Stepwise changes to a minibinder for deoxynucleotide monophosphate kinase

The target was deoxynucleotide monophosphate kinase from Alphaproteobacteria.

Target sequence: MAFRLVFLGMLGSGKSHVAREAARLTGGVVLPFAKDVYRLTEAVLGRRVDKKIPSDRALLKTIGTDWGREGRADVDPALQSKLATLWSERHGYADIWVDSFVRYAEAEPAHIFNDDTRFPNELCRTVGLGFLPFYVGVSETTRAQRLALRGEAVAPDAYSHPSEIMNTTLSTIALDQNLAPIVWNDTAPAPKRDWIVGQETFFAWLSNGDAEALAAFAKQSPPQVLCDWARSEPWKL

Starting binder sequence: SELKFVKDLGNFKIYYEKETKEIVIKDKDGKEQRFILLQFVKLKNKVIMRVKIKENGKEVIAQATVKENGDKVDVKVL

Predicted starting complex, target first:
Amino acid sequence: MAFRLVFLGMLGSGKSHVAREAARLTGGVVLPFAKDVYRLTEAVLGRRVDKKIPSDRALLKTIGTDWGREGRADVDPALQSKLATLWSERHGYADIWVDSFVRYAEAEPAHIFNDDTRFPNELCRTVGLGFLPFYVGVSETTRAQRLALRGEAVAPDAYSHPSEIMNTTLSTIALDQNLAPIVWNDTAPAPKRDWIVGQETFFAWLSNGDAEALAAFAKQSPPQVLCDWARSEPWKL
Amino acid sequence: SELKFVKDLGNFKIYYEKETKEIVIKDKDGKEQRFILLQFVKLKNKVIMRVKIKENGKEVIAQATVKENGDKVDVKVL
């Protein structure tokens, strides 16, 4: 049975590393919700996206958010015309990249790992496809060090930004409430909780194809409970 | 300025002031603690918040927790 896993966590937790390592160990793939955002952006650019280039990042946002999820048809006219041709629609809609993800996931026979789930609709759709969510745990000290080494300051509004607030809210309670199984991605000692596993043991389950052990561990934290939690939007005042 | 009621935790009541973007925590005596709010989690028996505070003119991020019937606002610098 192919693994279907979603990695949740804050910026700097290492969830992308965990997803890439999981894919390497199993011969699986990392499937982001942003896959078609990148594909469209690269078709517009005529080259690969380079996230070190500010205009490339701005184009990703314009295609993924403004044209895509927000459904704006009034982006730059030349860009709008090209997107309408490439996508066969004038603009996107709220679930555009979720629906894109579902199409790719249903067609993919390999193991699938996701690291860019940021919204309740994304999380709940992956749970509905049988994905098991894992929170990637890290101490705040290690996370701050990793972000500093990358030259990234944590902006004060990043905790409340719509694309981050689900994961940052989860981070305030994940170690104290069993909402999601945790892969501990730190050299610092993990808190002792039944729903926390060290990354060495977690990766051993993947390397050995031990889907039964992984699923038994993950199901201590029923995925529907996490989905209901996310849909309740507990971060709203 | 208007305070929006958020939650009653027994020994503390939690409010939000939109104009200042502050969470306002009042004890039984009406004494206030105020924090610039970055993130909020409302649970049945507690509130957990990430907040911005100043220490010696330097902004730091902290986690503030108030438990139902708890006797403290537990503030931990992150």

All structures and changes in binding described here were computed, and none was measured at the bench.

Step 1 swapped binder isoleucine 48 to histidine, which was predicted to weaken binding. Ile48, on strand 5, had rested against the target's helical Thr172. The variant could not be placed reliably, so its contacts were unknown, but a polar ring may have suited this spot less than an aliphatic chain.

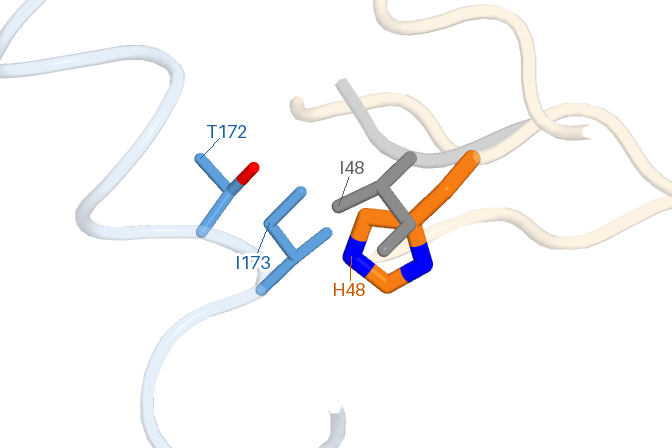
Isoleucine 48 to histidine near Thr172 and Ile173, with the old side chain gray, the new one orange and target residues blue. Each close-up shows one of several predicted models, with close polar atoms joined by dashes; the description keeps to bonds found in a majority of the models.

Step 2 changed leucine 38 to tyrosine, lysine 42 to leucine and isoleucine 61 to valine, and the variant was predicted to bind far worse. Leu38 had lain against target Pro156 and Tyr159, Ile61 had also met Tyr159, and Lys42 had made a backbone-to-backbone hydrogen bond with target Pro234. No dependable complex emerged, and the three effects could not be separated.

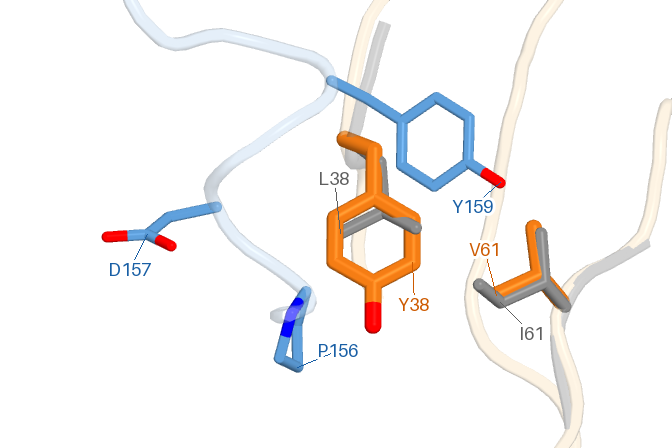
Leucine 38 to tyrosine and isoleucine 61 to valine, overlaid on the parent pose near target Pro156, Asp157 and Tyr159.

In step 3, valine 6 to isoleucine left predicted binding essentially unchanged. On strand 1, valine had only grazed Leu237, the target's last residue, whereas isoleucine reached far enough to settle against it. The added contact brought no evident benefit, and the parent sequence stayed as it was.

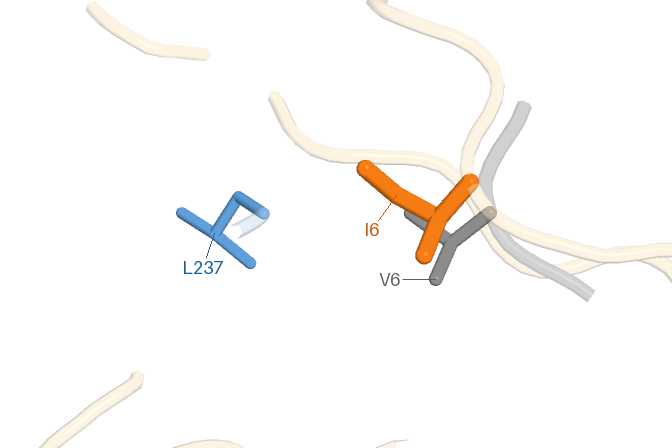
Valine 6 to isoleucine beside target Leu237.

Step 4, arginine 50 to phenylalanine, was far inferior by the score. From strand 5, Arg50 had leaned on target Tyr159 and Thr172 and hydrogen-bonded to Ser171. The variant's position was uncertain, but a rigid ring without a donor group probably could not replace arginine's flexible reach and polar tip.

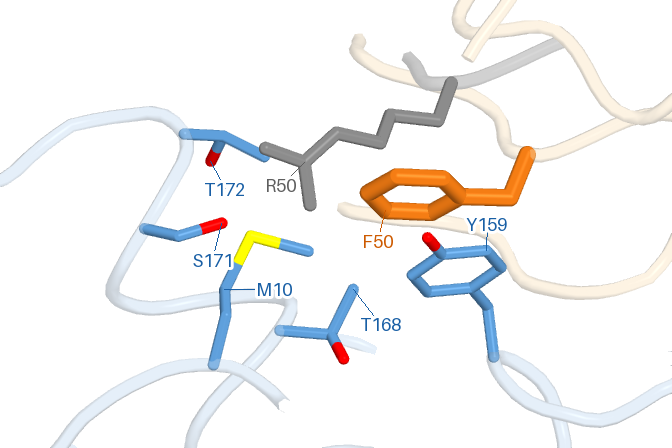
Arginine 50 to phenylalanine among target Tyr159, Thr168, Ser171 and Thr172.

Valine 41 to serine, in step 5, was expected to hurt binding. Val41, on strand 4, had sat against target Thr169 and Thr172, and the serine variant had no trustworthy placement. Threonine offers a methyl group as well as a hydroxyl, so a small polar replacement plausibly gave up useful nonpolar contact.

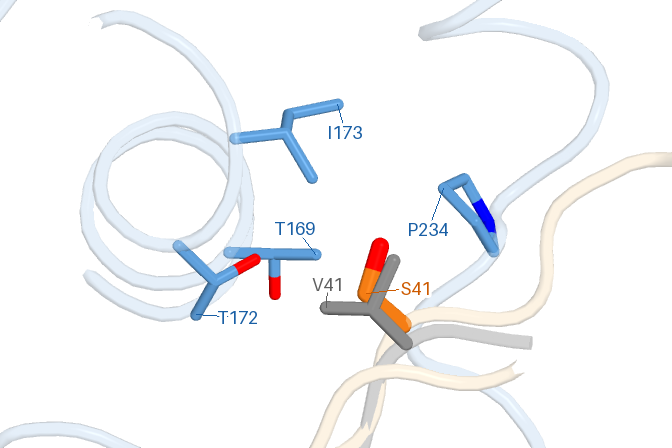
Valine 41 to serine near target Thr169, Thr172, Ile173 and Pro234.

Step 6 paired phenylalanine 40 to isoleucine with leucine 43 to methionine, and together they were predicted to strengthen binding. Phe40 had met only target Leu237, while Ile40 touched Trp235 too. Leu43 had skimmed target Ile173 and Gln177, while the longer methionine lay against Gln177. Elsewhere, binder Lys4 gained contact with Leu237, and binder Gln39 exchanged a hydrogen bond to Thr169 for one to Thr172, losing its packing against Thr168 and Thr169. Either swap could have been responsible, and both entered the parent sequence.

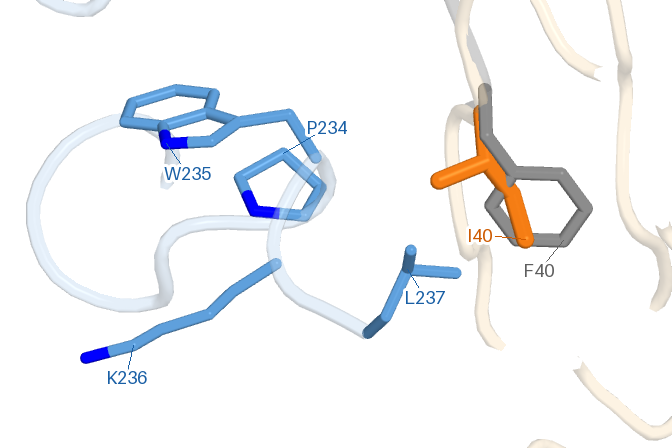
Phenylalanine 40 to isoleucine beside target Pro234, Trp235, Lys236 and Leu237.

Step 7 took glutamine 39 to phenylalanine, making the design more likely to bind, by the model. Gln39 had touched target Tyr159 and hydrogen-bonded to Thr168 and Thr172. The ring gave up those bonds and spread across Ile165, Thr168, Thr169 and Thr172, while contact with target Ile173 passed from binder Val41 to Met43. Covering this helical surface seemed to be worth more than glutamine's polar contacts. Phe39 was carried forward.

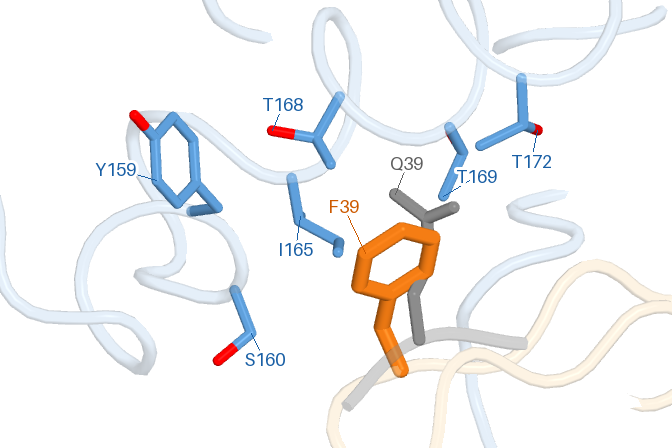
Glutamine 39 to phenylalanine against target Ile165, Thr168, Thr169 and Thr172.

In step 8, valine 41 to isoleucine was superior by the score. By then Val41 rested only on target Thr169, and isoleucine reached both Thr169 and Thr172, although binder Met43 lost Ile173. The extra carbon probably filled space along the helix while preserving the beta-branching that suits a strand. This became the parent sequence.

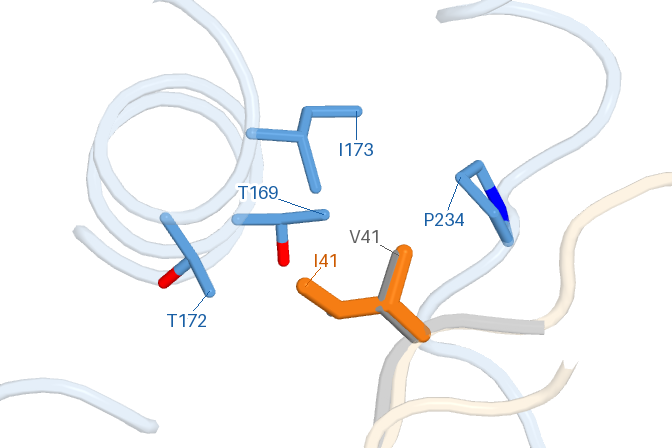
Valine 41 to isoleucine near target Thr169, Thr172, Ile173 and Pro234.

Step 9 combined leucine 37 to isoleucine with isoleucine 48 to phenylalanine, and binding was predicted to be much weaker. Leu37 had been in contact with target Leu237, while Ile48 now only brushed Thr172 and Ile173. The variant yielded no credible complex. Both rings tried at position 48 had fared poorly, hinting at limited room, but the altered branching at 37 could also have been the cause.

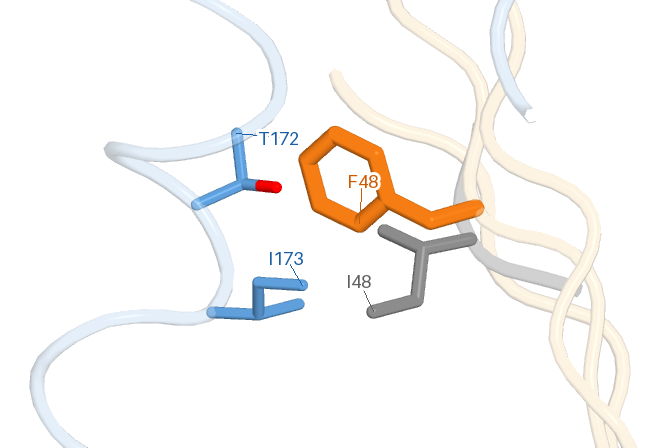
Isoleucine 48 to phenylalanine near target Thr172 and Ile173.

Step 10, methionine 43 to asparagine, was expected to hurt. Methionine had lain against target Gln177, whereas the shorter, polar asparagine made only glancing contact with Ile173, Gln177 and Trp229. Binder Lys4 also stopped packing against Leu237. New contacts from binder Phe39 to Thr169 and Ile41 to Pro234 did not compensate, suggesting that methionine's reach mattered.

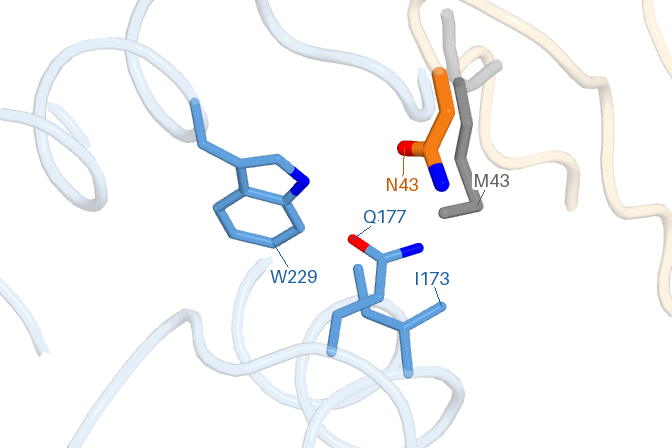
Methionine 43 to asparagine near target Ile173, Gln177 and Trp229.

Serine 1 to methionine and asparagine 56 to aspartate, made together in step 11, were about level with the parent sequence by the score. Both positions lay in binder loops and had no persistent contact with the target before or after, which likely explained the neutral result. Neither swap was kept.

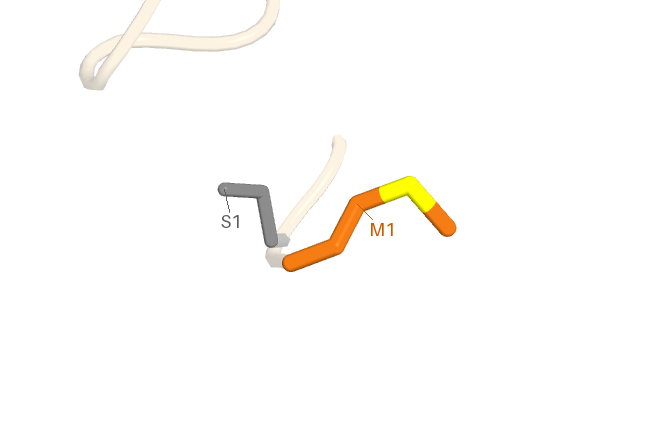
Serine 1 to methionine, with no target residue close enough to be drawn.

Step 12 changed isoleucine 41 to leucine and isoleucine 61 to tyrosine, leaving the design less likely to bind, by the model. Leu41 traded target Thr169 and Thr172 for Ile173 and Pro234. On strand 6, Tyr61 reached target Pro156, where Ile61 no longer had a lasting contact. Binder Phe39 picked up Thr169, and Met43 lost Gln177. Leucine's branching may have drawn it away from the threonines, though its effect was not isolated.

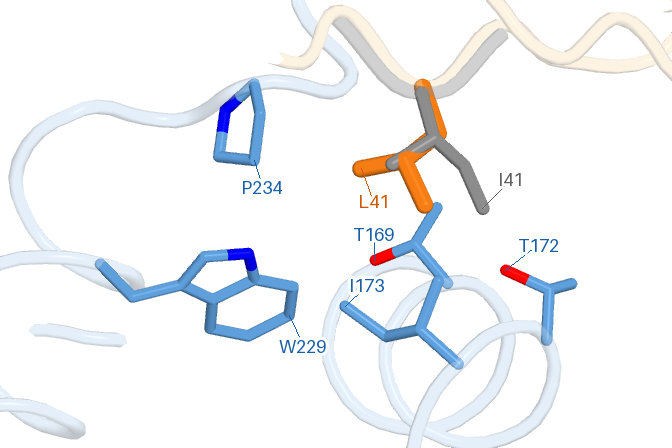
Isoleucine 41 to leucine among target Thr169, Thr172, Ile173, Trp229 and Pro234.

Step 13 swapped leucine 37 to phenylalanine, methionine 43 to lysine and arginine 50 to alanine, and the result was predicted to bind much worse. In the parent sequence these residues had met target Leu237, Gln177 and, only faintly, Thr172, respectively. Added bulk, a new charge or the lost arginine could each have mattered, and the variant's placement was too uncertain to tell.

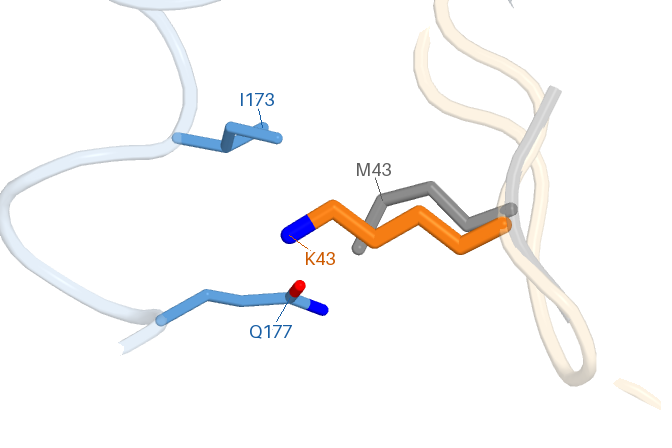
Methionine 43 to lysine, overlaid on the parent pose near target Ile173 and Gln177.

Step 14 brought phenylalanine 39 to tyrosine, isoleucine 40 to valine and lysine 46 to glutamine, a combination expected to help binding. Phe39 had at this point covered target Ile165 and Thr168; tyrosine kept both, added Thr169 and hydrogen-bonded to Thr172. Val40 retained isoleucine's contacts with target Trp235 and Leu237. Gln46 just reached target Gln177, where lysine had made no stable contact, and binder Ile41 gained Pro234. A ring that also offered a hydroxyl was a plausible explanation, but no swap was tested alone. All three joined the parent sequence.

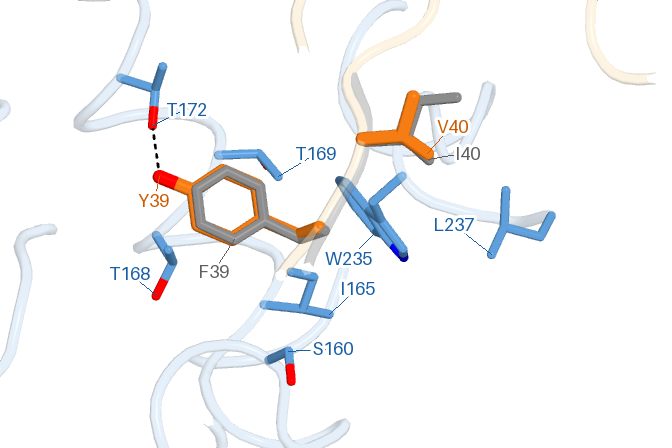
Phenylalanine 39 to tyrosine and isoleucine 40 to valine, with target Ile165, Thr168, Thr169, Thr172, Trp235 and Leu237.

In step 15, lysine 42 to arginine with arginine 50 to tyrosine was far inferior by the score. Lys42 had lain against target Pro234 and hydrogen-bonded to the backbones of Pro234 and Lys236, while Arg50 had scarcely met Thr172. The variant could not be positioned with confidence. Arginine's broader tip may have fitted poorly at 42, and Arg50's faint contact did little to explain the loss.

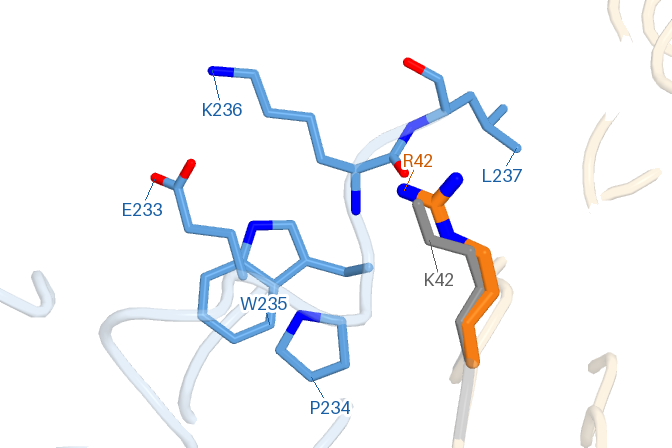
Lysine 42 to arginine, overlaid on the parent pose near target Glu233, Pro234, Trp235, Lys236 and Leu237.

The best design was that of step 14, which had a confidently modelled interface and was predicted to bind far better than the start. It carried Tyr39, Val40, Ile41, Met43 and Gln46.

Final binder sequence: SELKFVKDLGNFKIYYEKETKEIVIKDKDGKEQRFILLYVIKMKNQVIMRVKIKENGKEVIAQATVKENGDKVDVKVL

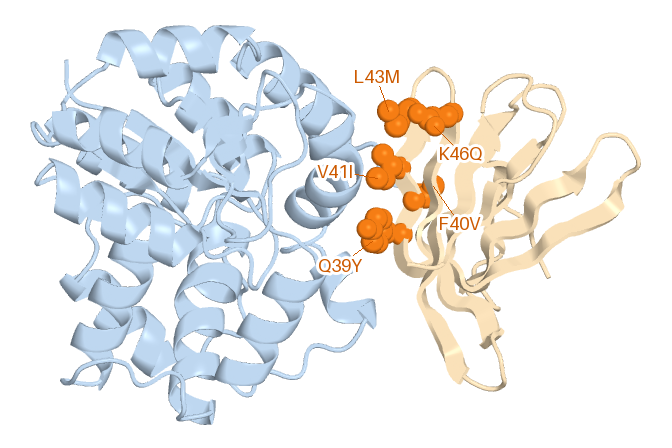
The final complex, with the target pale blue, the binder pale orange and side chains that differ from the start as orange spheres.

For this target, the predictions favored a binder whose strand 4 bridged a threonine-rich helical surface and the C-terminal tail. Against target Ile165, Thr168, Thr169 and Thr172, they favored an aromatic ring at binder position 39, possibly with a hydroxyl for Thr172, and isoleucine at 41. Methionine at 43 supplied the reach to target Gln177. At the tail, the favored designs had valine or isoleucine at 40 against Trp235 and Leu237, and kept Lys42 bonded to the target backbone. Binder Lys4, Tyr16 and Leu37 surrounded Leu237.

The predictions disfavored serine at 41, asparagine at 43, histidine at 48 and phenylalanine at 50, each tested alone. Every variant that replaced Leu37, Lys42 or Arg50 fared far worse, which argued for keeping them, although 37 and 42 were only ever changed alongside other positions.